Mutating a nanobody against an IS110 family transposase

The target was an IS110 family transposase from Chryseobacterium tructae.

Target sequence: MRQKYVIGIDISKSKLDCAIMDSEYKIQCEQIIPNTEKGISSFLKGILKLLKITKEDLLICCENTGIYNRPLEKFLFKNQSICFGWNILLKIKKSSQ

Starting nanobody, numbered sequentially along the chain: QVQLVESGGGLVQAGGSLRLSCAASGRVSSNFLVAWFRQAPGKEREFVAAVGFGNITDYADSVKGRFTISRDNAKNTVFLQMNSLKPEDTAVYYCAASPVVPGEWEEENFDYWGQGTQVTVSS

Modelled complex:
């Protein structure tokens, strides 16, 4: 796997519940951030700085929730070097039965 | 609600060492980014060192190799060990904390602050 870290995001109307995981999907940290483009940008900038990694070192995963996805979608459009997958966490859970 | 109290400042000769402590009231979890800033007379407050989740640390270039930040979760305390002190390290040192890793490590992005402790390094 090319990415060093995975960020799993659970999207709500006003907040994102973020789990920062290593390449083996072990949770390293959990944070709640505002569901806004600014909140997402600030969070990822800070995480990249702390972990001393680049955007290419991240995979972001979340479930599609419709209109509440828009701030994340706008952020990802501006940051296309970040690898992204919709619904990837559901696939992981189904395969682990 | 988090309150931060610094201690350990004082007067020391150049080449000496000091250990600063930042005690938190309430539980400052390992998810918090805790940082030391310093402000010398007539200068802006500047970043010194930080410790985040997983005990991952970062340092300003001016202190790398001389200062070590650490966290004791059992005592809810963060330390700054300062070795090989120089007169230019003279400043008021502040402990600061954020419940999330902020995007920029500038003073306006930290939610909680201590009162500061004076460190004076004589030549």
């Amino acid at each position: 796997m090319r990415q060093k870290y995975v960020i799993g995001i659970d999207i709500s109307k006003s907040k994102l519940d973020c789990a920062i995981m290593d390449s083996e999907y072990k949770i390293q940290c959990e944070q709640i951030i505002p569901n806004t483009e600014k909140g997402i940008s600030s969070f990822l900038k800070g995480i990249l700085k702390l972990l001393k990694i680049t955007k290419e070192d991240l995979l972001i995963c979340c479930e599609n929730t419709g209109i509440y996805n828009r701030p994340l979608e706008k952020f990802l459009f501006k940051n296309q070097s970040i690898c992204f997958g919709w619904n990837i966490l559901l696939k992981i859970k189904k395969s682990s039965q | 609600q988090v309150q931060l109290v610094e201690s350990g400042g004082g007067l020391v000769q150049a080449g000496g060492s000091l250990r600063l402590s930042c005690a938190a009231s309430g539980r400052v979890s390992s998810n918090f980014l805790v940082a030391w800033f310093r402000q010398a007379p007539g200068k802006e407050r500047e970043f010194v060192a930080a410790v985040g989740f997983g005990n991952i640390t970062d340092y300003a270039d001016s202190v790398k190799g001389r200062f070590t930040i650490s966290r004791d979760n059992a005592k809810n305390t963060v330390f700054l060990q300062m070795n090989s002190l120089k007169p230019e390290d003279t400043a008021v040192y502040y402990c600061a904390a954020s419940p999330v890793v902020p995007g920029e490590w500038e003073e306006e992005n930290f939610d909680y602050w201590g009162q500061g402790t004076q460190v004076t390094v004589s030549s």

All structures and outcomes described here were predicted by a structural model, and none was verified by measurement.

The first mutant combined G52F in the binder's CDR2 with E104D in its CDR3. G52 had only grazed target L50, while E104 had lain against target K45 and formed a salt bridge with it. Against the target, this form was predicted to perform far worse than the starting design, which remained the current lead. The model found no reliable binding position for it. A phenyl ring may have crowded the space beside L50, or the shorter aspartate may have fallen short of K45.

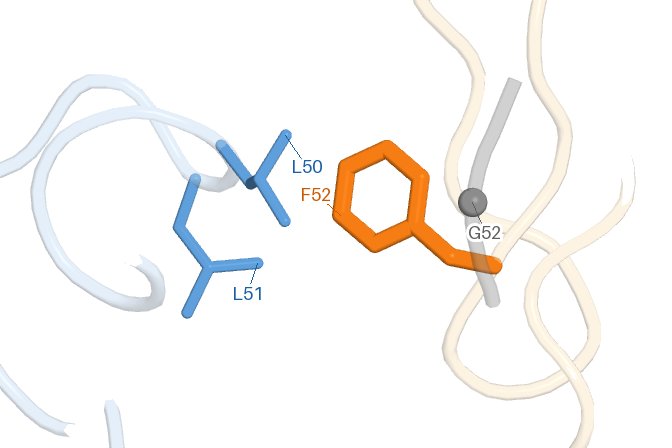
G52F beside target L50 and L51, with the old side chain in gray, the new one in orange and target residues in blue. Dashes in these pictures mark polar contacts in a single prediction; a bond that most other predictions lack is treated as absent in the text.

N55K changed a CDR2 residue that had no lasting contact with the target. Predicted affinity for this variant stayed about the same, and the current lead was retained. The lysine found no steady partner either, and binder V101 lost its contact with target L50. Position 55 probably tolerated the added length and charge because it lay outside the contact surface.

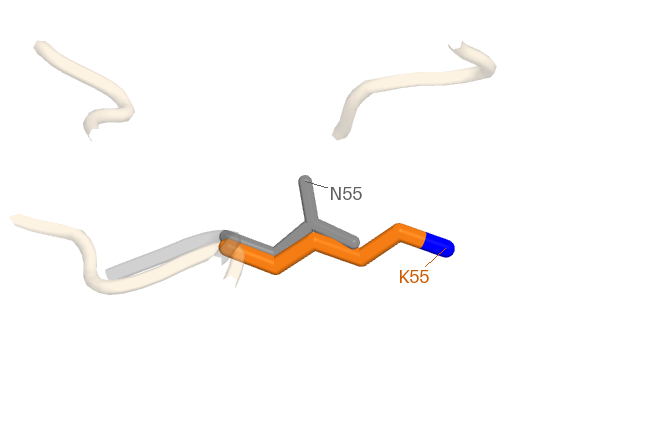
N55K, with no target residue near enough to be drawn.

W105D replaced a CDR3 tryptophan that had rested against K49 and L50 on the target helix. Relative to the current lead, the mutation made the nanobody a far poorer predicted binder, and it was dropped. No dependable complex emerged. Aspartate might seem a natural partner for K49, but most of a lysine side chain is hydrocarbon. The tryptophan probably covered that stalk and the neighboring leucine in a way that a small, charged group could not.

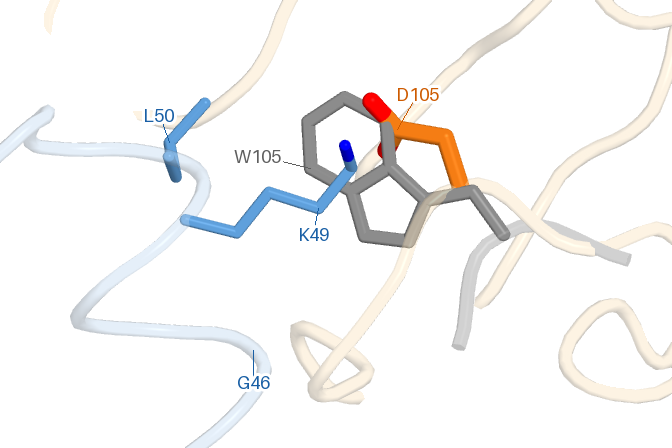
W105D with target G46, K49 and L50.

V101T altered a CDR3 valine that had sat against G46, I47 and L50 of the target helix. In the model, this form performed better than the current lead and took its place. The threonine kept those contacts and hydrogen-bonded to target Q31 through both backbone and side chain, while binder F53 gained contact with target I20. Threonine has nearly the shape of valine, with a hydroxyl in place of a methyl, so it likely preserved the fit against the helix while engaging the adjacent strand.

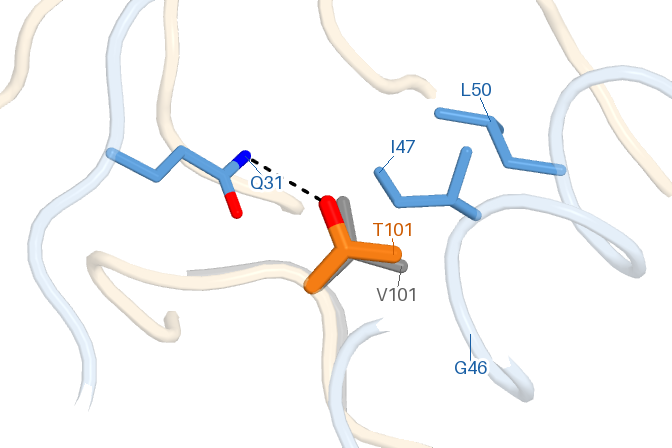
V101T among target Q31, G46, I47 and L50.

The next mutant added L33Q in CDR1 and T57D in CDR2. Binder L33 had lightly touched target L50, and the backbone of T57 had hydrogen-bonded to target K52. Predicted affinity fell sharply, so neither mutation was kept. The nanobody could not be placed with confidence. Glutamine may have been too polar for the surroundings of L50, or aspartate may have disturbed the backbone that reached K52.

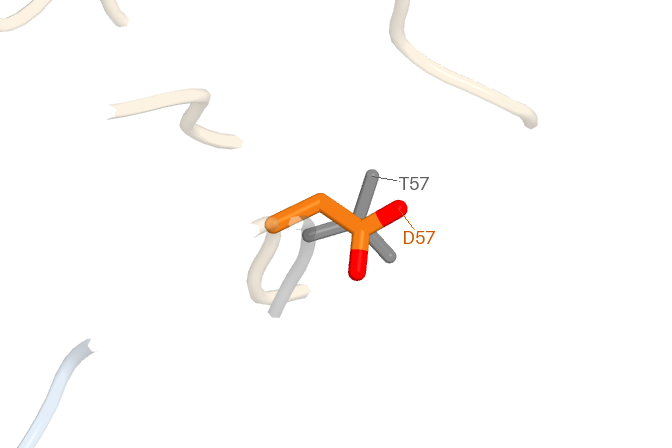
T57D, with no target residue within drawing distance.

I56V in CDR2 came with G103A in CDR3. I56 had leaned on target L50, and the G103 backbone had hydrogen-bonded to target S42. Relative to the current lead, the pair gave a poorer predicted binder and was set aside. V56 still touched L50, but A103 rested against target S42 and K45 without the hydrogen bonding, and binder T101 lost contact with target I47. The added methyl may have nudged CDR3 off its seat, although a cost from I56V could not be excluded.

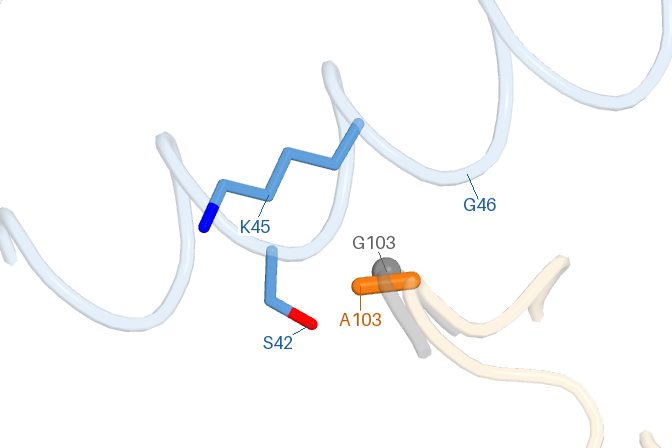
G103A beside target S42, K45 and G46.

V100F and G103T both lay in CDR3. V100 had skimmed target Q31, I32 and I33, while G103 had supplied the backbone bonding to target S42. This form was predicted to perform far worse than the current lead and was discarded. It had no trustworthy bound arrangement. A branched residue at 103 plausibly blocked the close approach that glycine allowed, and the larger ring at 100 may have added strain.

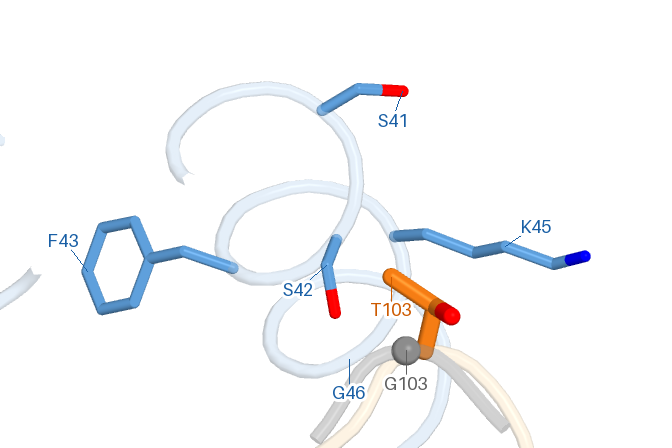
G103T with target S41, S42, F43, K45 and G46.

Another CDR3 mutant joined P102T with W105F. P102 had brushed target S42 and G46, and W105 had covered target K49 and L50. Computed affinity dropped steeply, leaving the current lead unchanged. The model could not settle on a complex. Losing proline may have loosened the loop, and since the mutations came together, the result did not show that phenylalanine itself was unsuitable at 105.

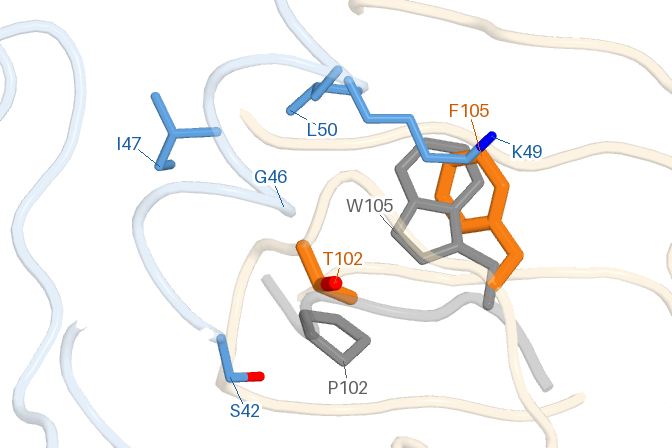
W105F and P102T with target S42, G46, I47, K49 and L50.

G103W and W105Q replaced the CDR3 glycine that had bonded to target S42 and the tryptophan that had lain over target K49 and L50. They made the nanobody a much poorer predicted binder than the current lead and were rejected. Its position on the target became uncertain. There was probably little room for tryptophan at 103, while glutamine offered less nonpolar surface at 105.

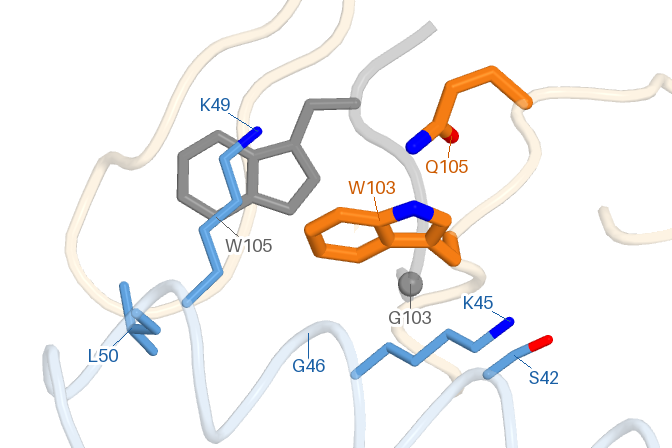
G103W and W105Q with target S42, K45, G46, K49 and L50.

I56A and T57P changed neighbors in CDR2, where I56 had contacted target L50 and the T57 backbone had bonded to target K52. Against the target, this form did far worse in the model than the current lead and was not carried forward. No convincing interface was found. Proline lacks an amide hydrogen and restricts backbone geometry, so it may have disrupted the link to K52, though this mutant did not separate it from the alanine.

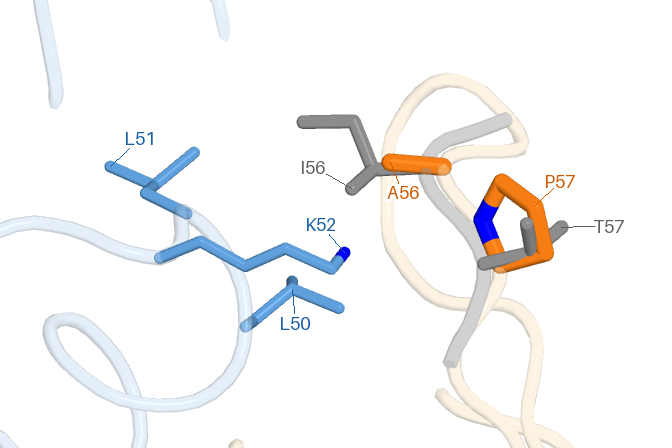
I56A and T57P beside target L50, L51 and K52.

T57V in CDR2 was paired with T101W in CDR3. T57 had made the backbone link to target K52, and T101 had bonded to target Q31 while fitting against G46, I47 and L50. Predicted affinity went far down, and the current lead stood. The bound orientation was left unresolved. Tryptophan was probably too large for a space that had held valine or threonine, and the share due to T57V was unknown.

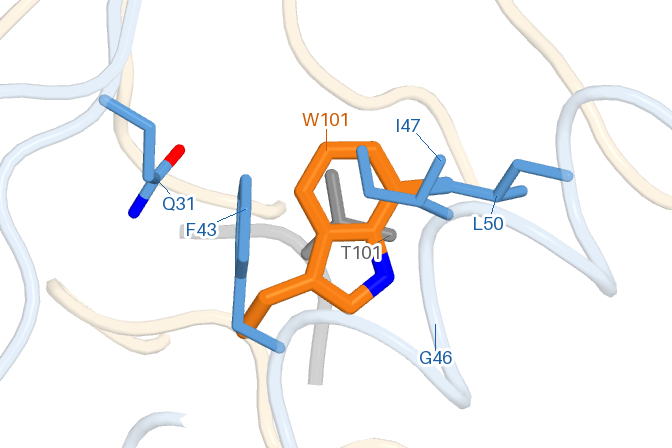
T101W among target Q31, F43, G46, I47 and L50.

V100L and E104N were both in CDR3. V100 had made only glancing contact with target Q31, I32 and I33, whereas E104 had formed the salt bridge to target K45. Relative to the current lead, the result was a far weaker predicted binder, and it was dropped. The model gave no secure placement. Neutral asparagine cannot form a salt bridge, which offered a likely explanation, although the leucine may also have contributed.

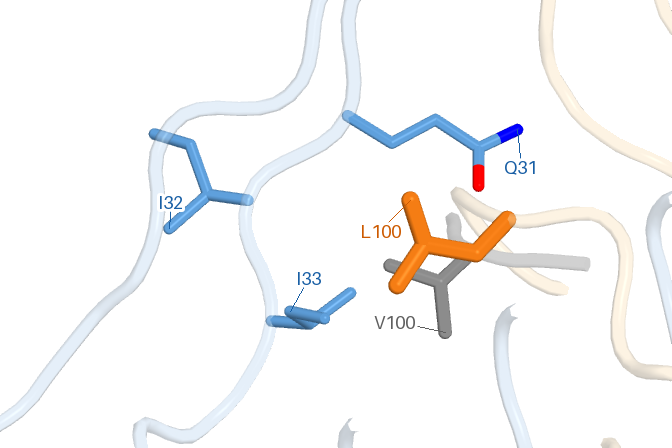
V100L beside target Q31, I32 and I33.

D58N in CDR2 accompanied T101N in CDR3. D58 had been in marginal contact with target K49 and K52, and T101 had spanned target Q31 and the helix. This form was predicted to fare far worse than the current lead, which was retained. There was no reliable complex to inspect. Asparagine can hydrogen-bond but lacks the branching near the backbone shared by valine and threonine, so it may have fitted poorly. Removing a negative charge near the target lysines may also have hurt.

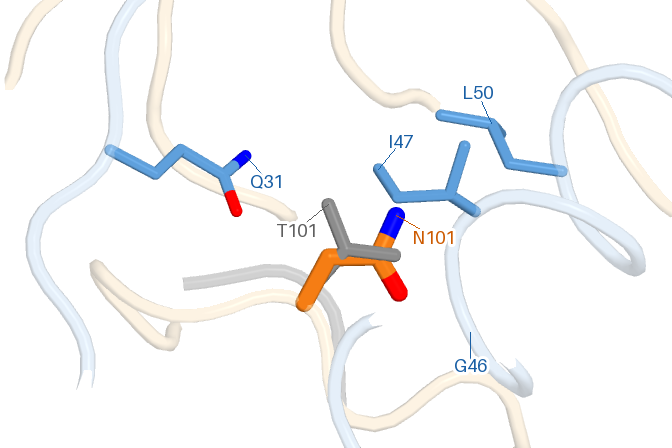
T101N with target Q31, G46, I47 and L50.

G52L, on its own, replaced the CDR2 glycine that had just reached target L50. Modelled affinity fell far below that of the current lead, and the mutation was discarded. The nanobody had no well-defined binding position. Although leucine beside leucine looks chemically attractive, this position probably had no room for a bulky side chain or needed glycine's backbone freedom. Either reading also fitted the earlier mutant containing G52F.

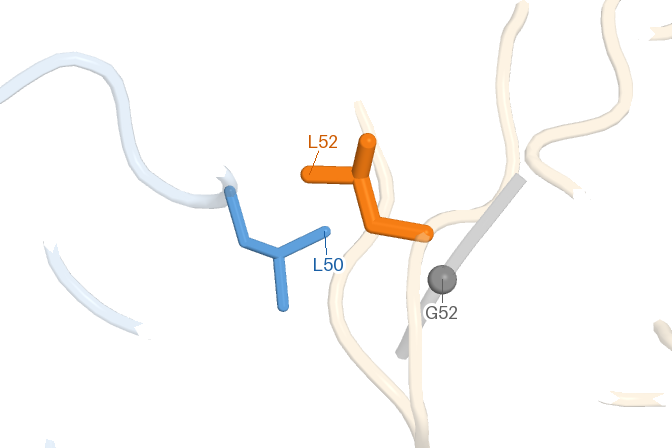
G52L next to target L50.

I56A in CDR2 was then combined with W105Y in CDR3. Both old side chains had touched target L50, and the tryptophan had also lain along target K49. The pair made the nanobody a better predicted binder, and this mutant became the current lead. A56 still reached L50, while Y105 kept only K49. Elsewhere, binder L33 settled against L50, and the backbone of binder N31 gained a hydrogen bond to target Q31. The smaller side chains may have let CDR1 sit closer, though neither could be credited alone. The result also pointed to proline as the likelier problem in the earlier I56A and T57P mutant.

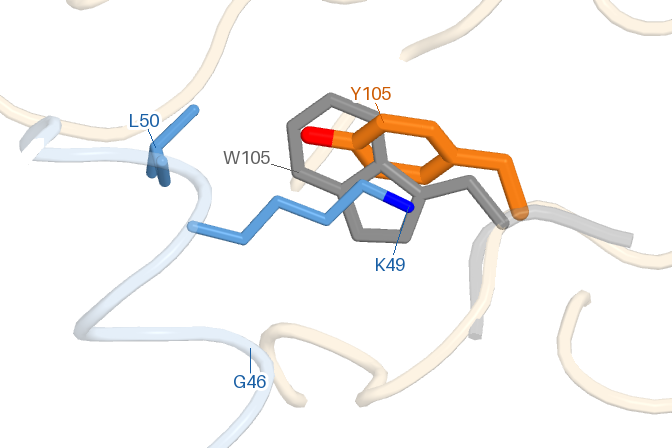
W105Y with target G46, K49 and L50.

V34F in CDR1 and G54R in CDR2 changed residues that had made no persistent target contact. Predicted affinity went up, and both mutations were carried into the current lead. F34 still had no steady contact, but R54 lay against target Y5 and Q28 and hydrogen-bonded to both, and binder N31 gained packing against target E30. Arginine's long stalk and polar tip probably extended the interface across the target strands, although an indirect effect of F34 remained possible.

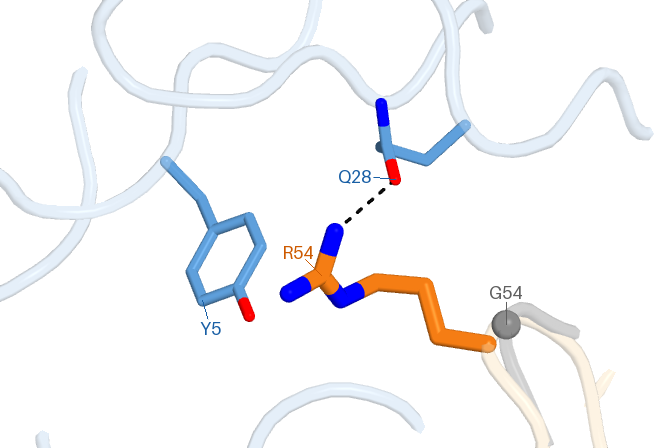
G54R with target Y5 and Q28.

T101F and Y105N altered CDR3, where T101 had engaged target Q31, G46, I47 and L50, and Y105 had rested on target K49. Against the target, this form was expected to perform far worse than the current lead, and it was rejected. The model could not position it reliably. Phenylalanine probably overfilled the site at 101 while giving up the hydroxyl, and asparagine removed the ring that had covered K49.

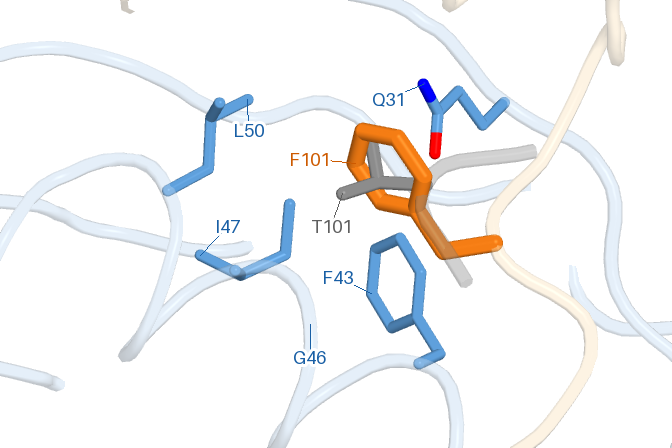
T101F among target Q31, F43, G46, I47 and L50.

The best design overall carried V34F, G54R, I56A, V101T and W105Y. It was predicted to bind far better than the starting nanobody, and its interface was modelled with confidence.

Final sequence: QVQLVESGGGLVQAGGSLRLSCAASGRVSSNFLFAWFRQAPGKEREFVAAVGFRNATDYADSVKGRFTISRDNAKNTVFLQMNSLKPEDTAVYYCAASPVTPGEYEEENFDYWGQGTQVTVSS

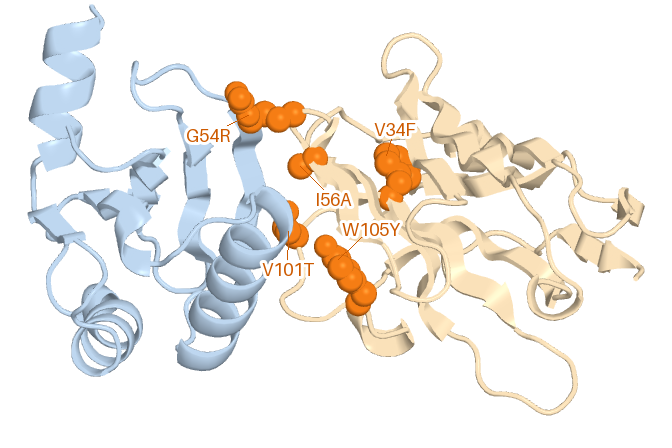
The whole final complex, with the target in pale blue, the binder in pale orange and side chains that differ from the start as orange spheres.

The predictions favored a binder that covered the nonpolar face of the target helix around I47 and L50 and added polar contacts at its edges. Binder F53, which was never varied, reached from that face to target I20, Q28 and C29, while binder L33 and A56 helped enclose L50. The clearest single gain came from a small, branched hydroxyl side chain at binder position 101, where threonine fitted the helix and bonded to target Q31. Binder N31 and a long, hydrogen-bonding arginine at 54 held the target strands. Target K45 and K49 were met by a glutamate at binder position 104, and K49 also by an aromatic ring at 105, tyrosine in the best design. Binder G103 and T57 supplied backbone bonds to target S42 and K52, respectively.

The predictions argued most directly against bulk at binder position 52 and aspartate at 105. With less certainty, because those mutations came in pairs, they also disfavored large rings or asparagine at 101, replacing G103, shortening or neutralizing E104, amide side chains at 105, and changing T57 or P102.